# Reshaping a minibinder against UDP-N-acetylglucosamine 2-epimerase

The surface to be covered on this Campylobacterales enzyme has two parts: a largely hydrophobic face built from helices and nearby loops, and the exposed edge of a β-strand. An 87-residue minibinder lays its first helix across the face and pairs its third strand with the edge.

Target sequence, possibly one domain of the enzyme: MKVCVITGTRAEYGLLYWLIKEFQNDDFFQVQIIATGMHLSPEFGLTYKEIEKEFKINKKIEILLSSDTPVGISKSMGLAQISFAEAYEELKPDLILVLGYRYEIFSAVSSAMICRIPVAHLHGGEATQGLIDEAIRHALT

Starting binder: MEELDLEKFFEVEMEESDEDNIITIHITLLPPDDDDDEEDKLIYVIIFFFLFVKFILKVLKDLYISGNRPNIVIEIYDYDELKSENQ

Predicted structure:
């Protein structure tokens, strides 16, 4: 089963890291990784490099992060949706896995719906964020 | 052989929408024992996280094998958040 995990921030990657690790340990799954959003921003430290320490990134999808206006975000979502459609055609995943509500995640889901690829969408409140932060902090010490 | 009791760490509720082909899975995080010290609470969080990840993989695998390819929504709640919504 090809599972494409999409991650746009270091915060999302904290929980997704453990899922990716377990996908790799199970021969049933073939994990794919798309890094986008803040992971590819020099201003946020190019956090995709943390992913590459342990995993292969199958696609890097750049989006425009320099504008926070509604028009700027809308343009970034449009470019992201185009790029996700092309990535899905190339990678041919059986399932898309995403976490959270950032605008690039909405574009990934929107493109997957048109491509008729099932989506597993993880949603969580402050409790989920607290668990992710604690797990990350423990893993780094 | 070591067995872990999932019901100690979280409660699971599943909803199906046949019209939209969506399965929504509600996972409520259960608190650790009040008598636990800080080190035991940290161990509880680590075990919880491991079991949660294993549960997610099992769900995805089972749904794929079934031949039903639904969209899956996984909602994660703190037990205290759920109580305040019911009031």
């Amino acid at each position: 089963m090809k599972v494409c995990v999409i991650t746009g921030t270091r915060a999302e990657y904290g929980l997704l890291y453990w899922l990716i690790k377990e996908f790799q340990n199970d021969d049933f799954f073939q994990v794919q990784i798309i890094a986008t959003g803040m992971h590819l921003s020099p201003e946020f430290g190019l956090t995709y490099k943390e992913i590459e320490k342990e995993f292969k990134i199958n696609k890097k999808i750049e989006i425009l992060l320099s504008s926070d206006t509604p028009v700027g975000i809308s343009k970034s979502m449009g470019l992201a949706q185009i790029s996700f459609a092309e990535a899905y055609e190339e990678l041919k995943p059986d399932l898309i896995l995403v976490l959270g509500y950032r605008y690039e995640i909405f574009s990934a889901v929107s493109s997957a719906m048109i491509c008729r690829i099932p989506v597993a969408h993880l949603h969580g409140g402050e409790a989920t964020q607290g668990l992710i932060d604690e797990a990350i902090r423990h893993a780094l010490t | 052989m070591e067995e872990l009791d999932l019901e100690k760490f979280f409660e699971v509720e599943m909803e199906e929408s046949d019209e939209d082909n969506i399965i929504t899975i509600h996972i409520t995080l259960l608190p650790p024992d009040d008598d636990d010290d800080e080190e035991d609470k940290l161990i509880y969080v680590i075990i919880f996280f491991f079991l949660f990840v294993k549960f997610i993989l099992k769900v995805l695998k089972d749904l794929y094998i079934s031949g039903n390819r639904p969209n899956i929504v996984i909602e994660i709640y703190d037990y205290d958040e759920l109580k305040s919504e019911n009031q």

All structures and binding effects here come from prediction, not measurement. Each design alters the current lead, initially the starting binder. Changed residues always belong to the binder, and the partners they touch belong to the target.

## K8E/Y64W

K8 sits in a loop without lasting contacts, while helix residue Y64 rests on M1, F28 and D94. Against the target, K8E/Y64W makes for an essentially unchanged binder in the prediction. E8 stays free and W64 keeps the same partners, so either ring seems to fit. Binder E75 loses hold of H123. Neither change is kept.

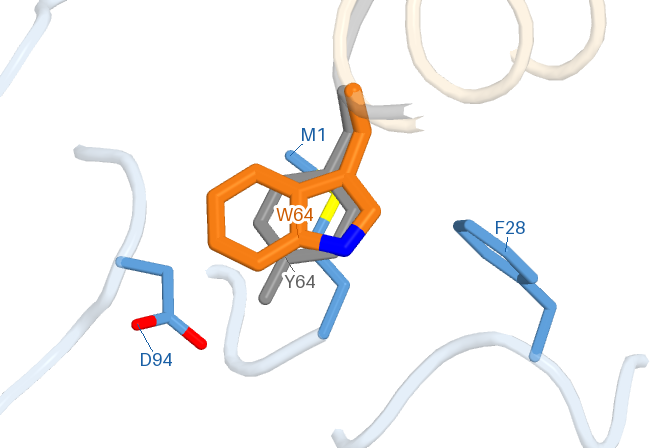
Y64W beside target M1, F28 and D94, with the old side chain gray, the new one orange and target residues blue. These views use one predicted model apiece and draw its polar contacts as dashes; some don't hold up in repeat predictions, and the text doesn't count them.

## V53I/L57V/I72L

On the helix, V53 touches W18, L19 and E22, and L57 touches E22, F23 and F29. Strand residue I72 pairs with the V119 and H121 backbone and rests on A120. V53I/L57V/I72L: no real change in predicted binding. All three keep their partners, suggesting room for similar aliphatic shapes. The lead stands.

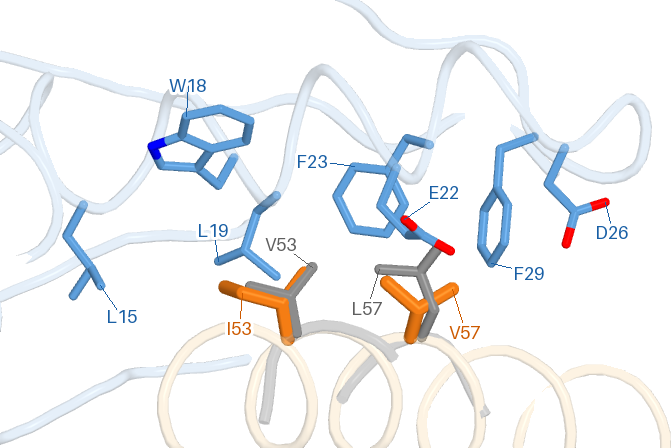
L57V and V53I among target W18, L19, E22, F23 and F29.

## F50E/V53I/L60I

F50 grazes E22, V53 lies against W18, L19 and E22, and L60, further along the helix, meets F23, F29 and L95. Introduce F50E/V53I/L60I and what you get is little shift in modelled binding. E50 has no stable partner, I53 keeps its neighbors, and I60 adds M1. The hydrophobic core of the contact apparently survives, and the lead stays.

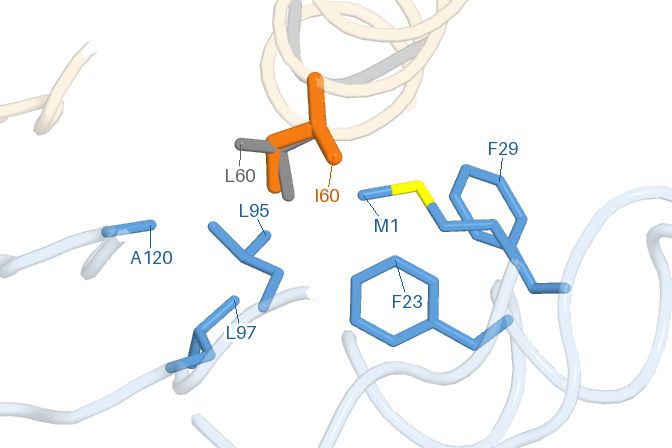
L60I with target M1, F23, F29 and L95.

## L60W/N71I/E75F

L60 fills the patch at F23, F29 and L95. On the strand, N71 hydrogen-bonds to the V119 backbone and E75 to H123. So here's the deal with the L60W/N71I/E75F variant: it is predicted to bind far worse. No reliable arrangement emerges. Tryptophan may crowd the patch, and neither isoleucine nor phenylalanine can make side-chain hydrogen bonds, but these effects cannot be separated.

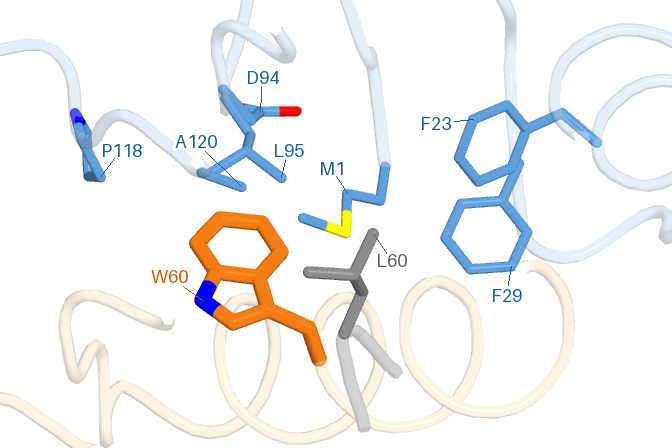
L60W overlaid on the lead's pose, near target F23, F29 and L95.

## F49M/I56P/I72Q

Helix residues F49 and I56 cover L15, W18 and A135, and L19, respectively; I72 lies on A120. Against the target, F49M/I56P/I72Q makes for a much worse binder by prediction. The model cannot place it with confidence. Proline lacks the backbone NH a helix needs, and glutamine brings polarity to a nonpolar contact; either could be responsible.

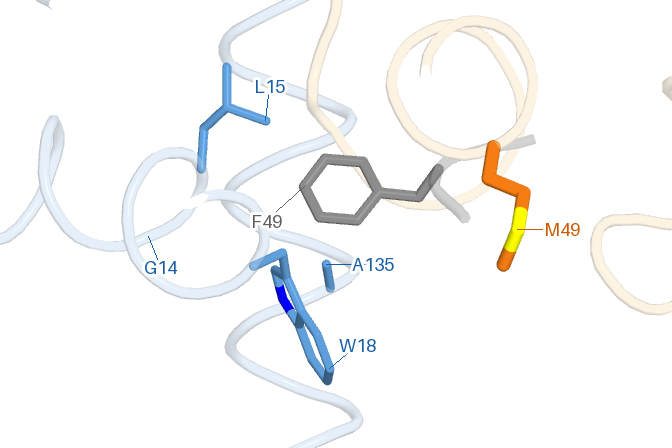
F49M overlaid on the lead's pose, near target L15, W18 and A135.

## R69N/I74M

Loop residue R69 brushes P118, while I74 pairs with the H121 and H123 backbone and leans on L122. R69N/I74M: no appreciable change in computed binding. Both replacements preserve these contacts, plausibly because methionine remains hydrophobic and strand pairing uses the main chain. The lead is retained.

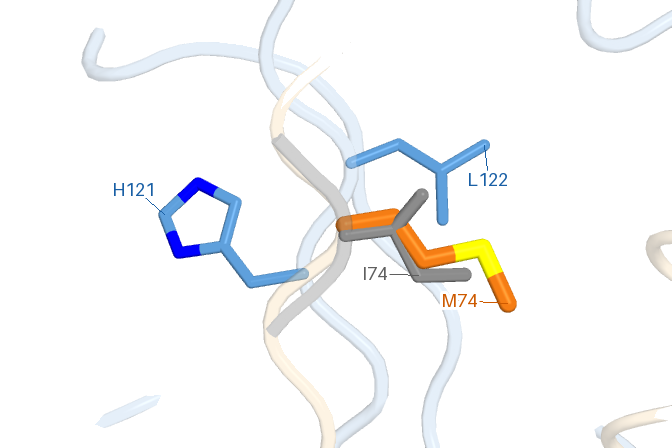
I74M beside target H121 and L122.

## K61D/E75I

Helix residue K61 forms a salt bridge with D26 and lies across F28 and F29; E75 hydrogen-bonds to H123. Introduce K61D/E75I and what you get is a decline in predicted binding. The binder's placement becomes uncertain. Aspartate facing D26 would turn attraction into repulsion, though E75I may contribute too.

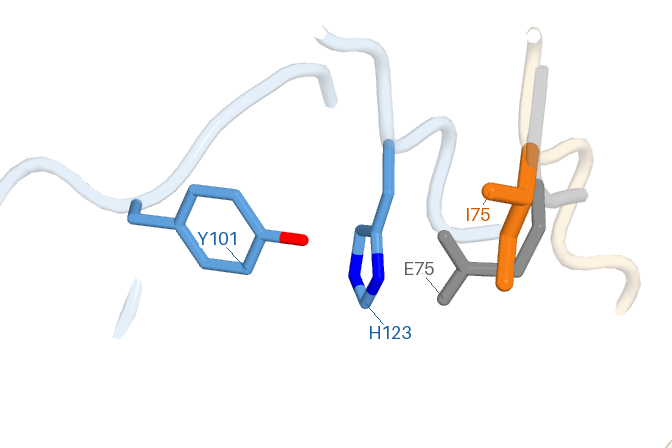
E75I overlaid on the lead's pose, near target Y101 and H123.

## L60W/K61F/I72Y

L60 touches F23, F29 and L95, K61 bridges to D26, and I72 pairs with V119 and H121. So here's the deal with L60W/K61F/I72Y: the model expects it to bind worse. The binder docks differently, with W60 on M1, L95 and P118, and F61 on M1, F28 and D94. The salt bridge disappears, and Y72 pairs only with V119. These rings are probably too bulky together for the original fit.

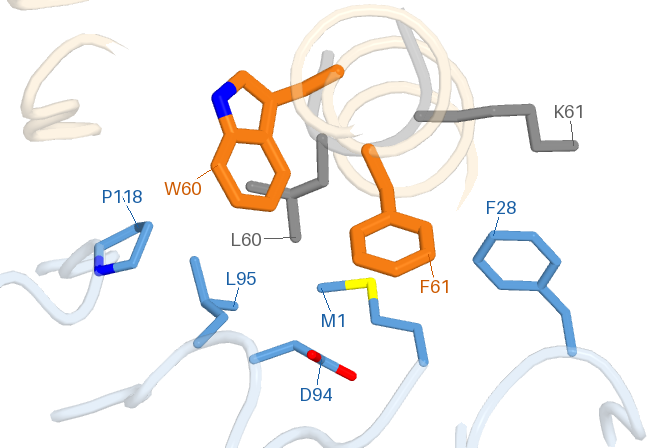
L60W and K61F near target M1, F28, D94, L95 and P118, with the old binder overlaid on the new pose.

## V53I/L57V/I76Y

V53 and L57 line the target helix around E22, while strand residue I76 makes only backbone hydrogen bonds with H123. Against the target, V53I/L57V/I76Y makes for a better predicted binder, and it becomes the current lead.

I53 and V57 keep their partners. Y76 nestles among L122, H123, G124, T128 and I132, extends backbone pairing to G125, and hydrogen-bonds to Q129. Tyrosine offers both a packing ring and a polar tip. It is the likely source of the gain, since the other two changes were neutral alongside I72L.

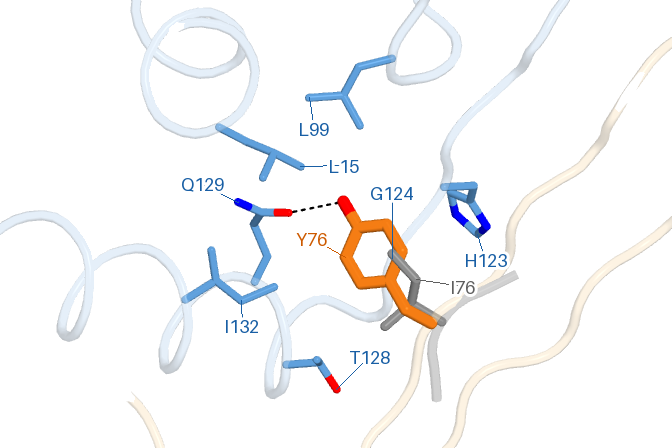
I76Y among target H123, G124, T128, Q129 and I132.

## F50L/K61G/I72K

F50 now rests on W18 and A139, K61 bridges to D26, and I72 covers A120. F50L/K61G/I72K: a far worse binder, according to the model. No dependable complex forms. Glycine removes the salt bridge and tends to destabilize helices, while lysine brings charge against A120; both are plausible causes.

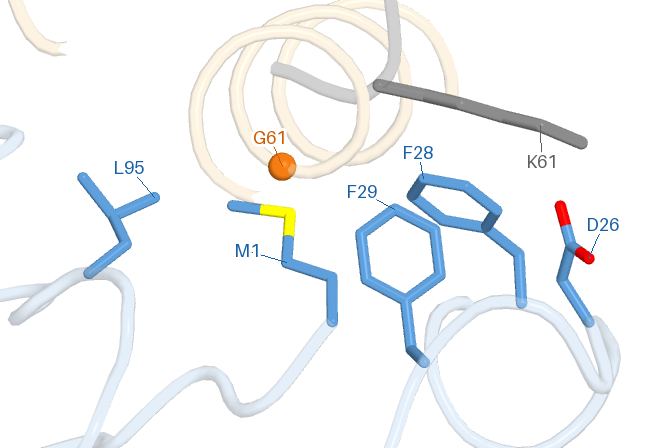
K61G overlaid on the lead's pose, near target D26, F28 and F29.

## I53V/E75Q

I53 contacts W18, L19 and E22, and E75 now only skims H123. Introduce I53V/E75Q and what you get is no notable shift in expected binding. V53 keeps the same neighbors and Q75 settles against H123. Neither the extra methyl group nor the negative charge seems essential. The lead holds.

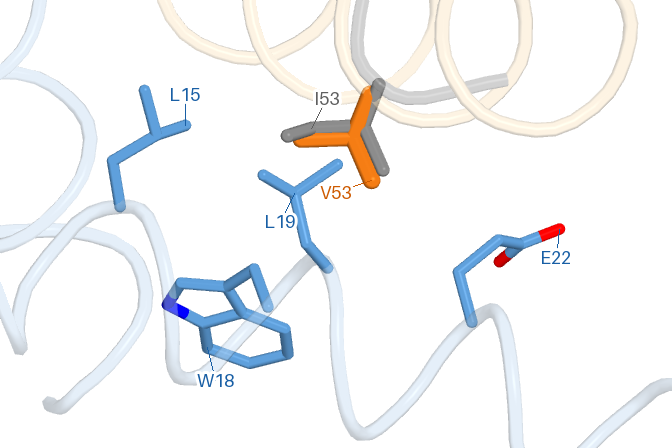
I53V with target W18, L19 and E22.

## Y64W/D78S

Y64 sits on M1, F28 and D94, and strand residue D78 makes a backbone hydrogen bond to T128. So here's the deal with Y64W/D78S: it is predicted to bind better, and both changes carry forward. W64 keeps the same partners, while S78 adds a hydrogen bond to T128. A small hydroxyl plausibly suits this polar spot. Y64W was neutral with K8E, which points toward serine, although the background has since changed.

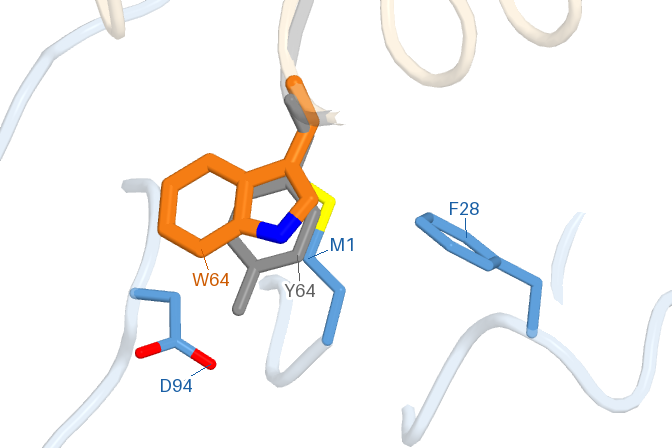
Y64W against target M1, F28 and D94.

## F49W/W64L/I65V

F49 now spans L15, W18, I132 and I136. W64 covers M1, F28 and D94, and I65 touches F28. Against the target, F49W/W64L/I65V makes for a worse binder in the calculation. W49 trades L15 for A135, L64 trades D94 for L95, and V65 stays on F28. Binder F48 and F50 also lose contacts, perhaps because the larger ring nudges the helix, though losing the ring at 64 may matter too.

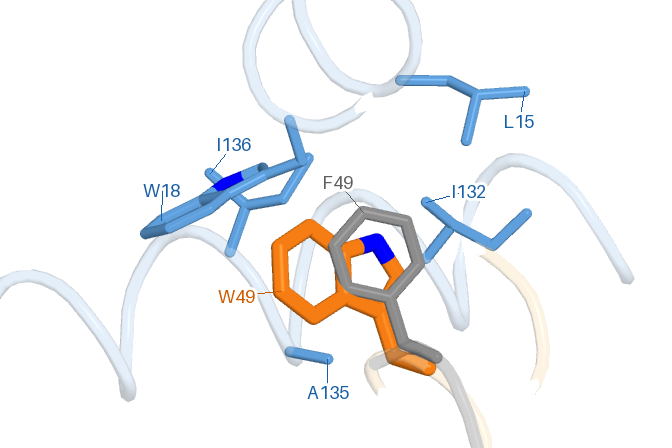
F49W among target L15, W18, I132, A135 and I136.

## V57T/L60K/E81D

V57 touches E22, F23 and F29, and L60 touches F23 and L95. E81, in the second helix, hydrogen-bonds to the backbone of E126, A127 and T128. V57T/L60K/E81D: a much worse binder in silico, as the prediction has it. Its position cannot be pinned down. Polar groups enter a greasy patch, and the shorter aspartate may not reach the backbone.

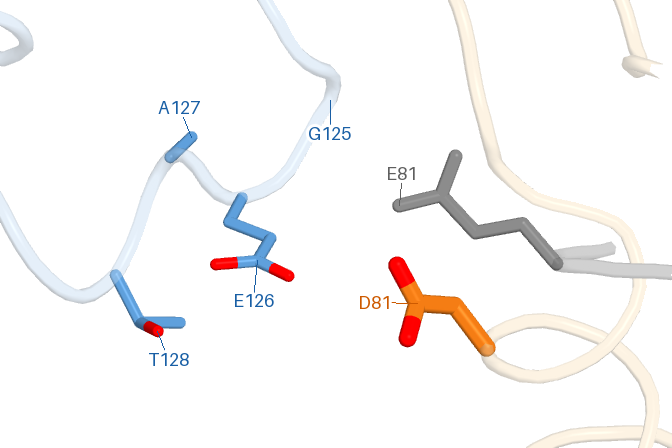
E81D beside target G125, E126, A127 and T128.

## L29A/I53V/E81Q

Binder L29, on the second strand, grazes L131. I53 meets W18, L19 and E22, and E81 grips the E126–T128 backbone. Introduce L29A/I53V/E81Q and what you get is a decline in modelled binding. A29 loses touch, V53 keeps its partners, and Q81 drops the hydrogen bonds. A carboxylate suits the free NH groups at the start of a target helix, so E81Q is the prime suspect, although L29A could disturb the binder's fold.

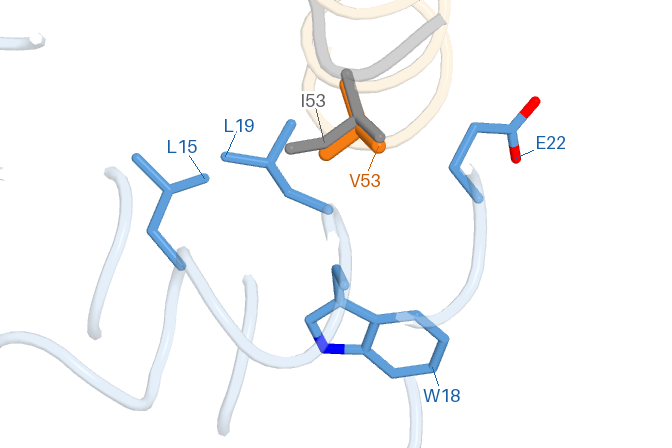
I53V next to target W18, L19 and E22.

## F49V/I72L/E75N

F49 lies across L15, W18, I132 and I136, I72 covers A120, and E75 skims H123. So here's the deal with F49V/I72L/E75N: predicted binding is about the same. V49 retains only I132 and I136, L72 behaves like isoleucine, and N75 brushes Y101 and H123. Binder I53 picks up L15, perhaps compensating for the missing ring. The lead remains.

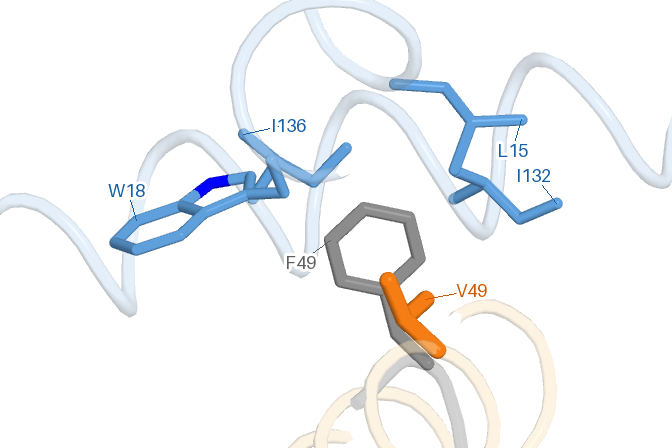
F49V with target L15, W18, I132 and I136.

## E16V/F52M/V73N

E16, on the first strand, has no lasting partner. Helix residue F52 barely reaches L15, and strand residue V73 barely reaches H121. Against the target, E16V/F52M/V73N makes for a better binder by prediction, and it takes over as lead. V16 stays free, M52 brushes I132, and N73 still skims H121. These contacts do not explain the gain, though the helix may settle differently: binder V45, I46 and F50 gain I132, A139 and I136, respectively.

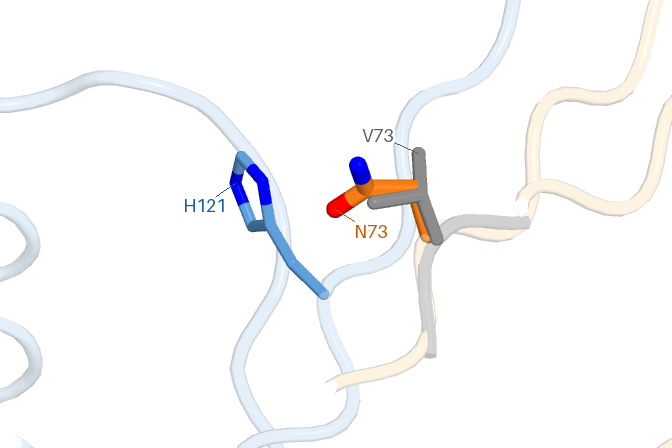
V73N beside target H121.

## D18R/V45A

Binder D18 sits in a loop with no steady partner, while helix residue V45 fits against L131, I132 and A135. D18R/V45A: a worse predicted binder. R18 remains free, and A45 reaches only L131. Binder L42 and I46 lose contacts too, suggesting that alanine is too small to seat this part of the helix.

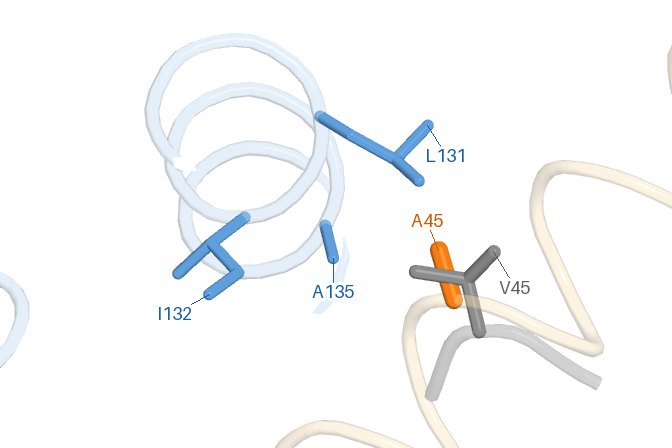
V45A against target L131, I132 and A135.

## D33P/V45A/Y76I

Loop residue D33 has no stable contact, and V45 touches L131, I132 and A135. Y76 rests on L15, H123, G124 and I132, and hydrogen-bonds to G125 and Q129 as well as H123. Introduce D33P/V45A/Y76I and what you get is a decline in computed binding. P33 stays free, and A45 again retains only L131. I76 still pairs with H123 and touches G125, but loses the ring's packing and the Q129 bond. Both truncations probably cost something.

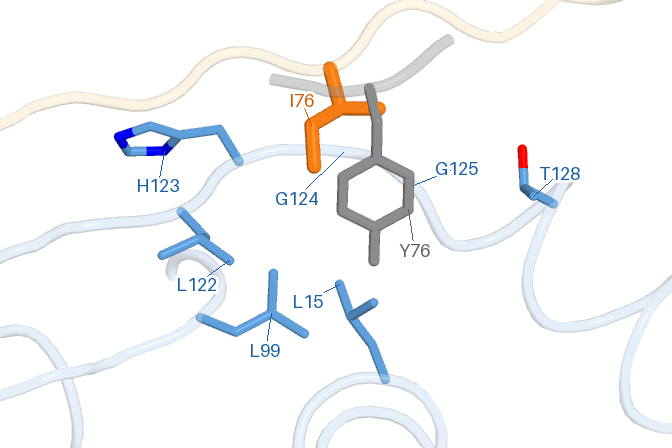
Y76I among target L15, H123, G124, G125 and T128.

## What this target wants

The best design carries E16V/F52M/V53I/L57V/Y64W/V73N/I76Y/D78S. It is predicted to bind far better than the start, with a confidently modelled interface.

Final binder: MEELDLEKFFEVEMEVSDEDNIITIHITLLPPDDDDDEEDKLIYVIIFFFLMIKFIVKVLKDLWISGNRPNINIEYYSYDELKSENQ

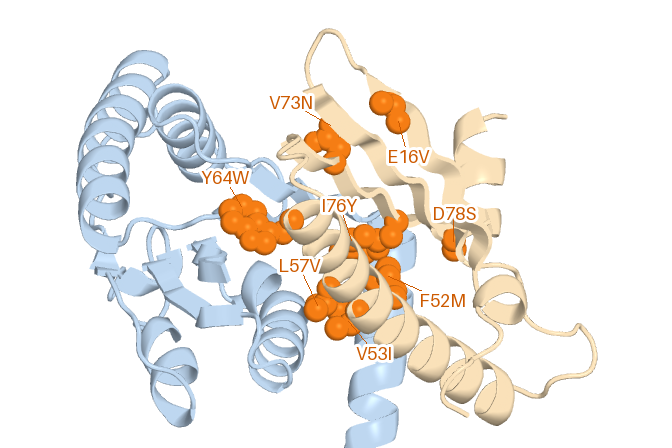
The final complex, with the target pale blue, the binder pale orange and side chains that differ from the start as orange spheres.

Along the binder's first helix, the predictions favor a continuous hydrophobic stripe: valine over alanine at 45, phenylalanine or valine at 49, and moderate aliphatic side chains at 53, 57 and 60. An aromatic at 64 covers target M1 and F28, while binder K54 and K61 answer the target's acidic E22 and D26.

Along the strand, they favor intact backbone pairing, with isoleucine or leucine at 72, a hydrophobic residue at 74 and a polar one at 75. Tyrosine at 76, serine at 78 and glutamate at 81 then engage the target's G124–Q129 stretch through packing and hydrogen bonds.

The predictions argue against proline within the helix, bulky or charged residues at 60 and 72, and replacing K61 or E81. Those changes all came in combinations, so each warning is an inference rather than an isolated effect.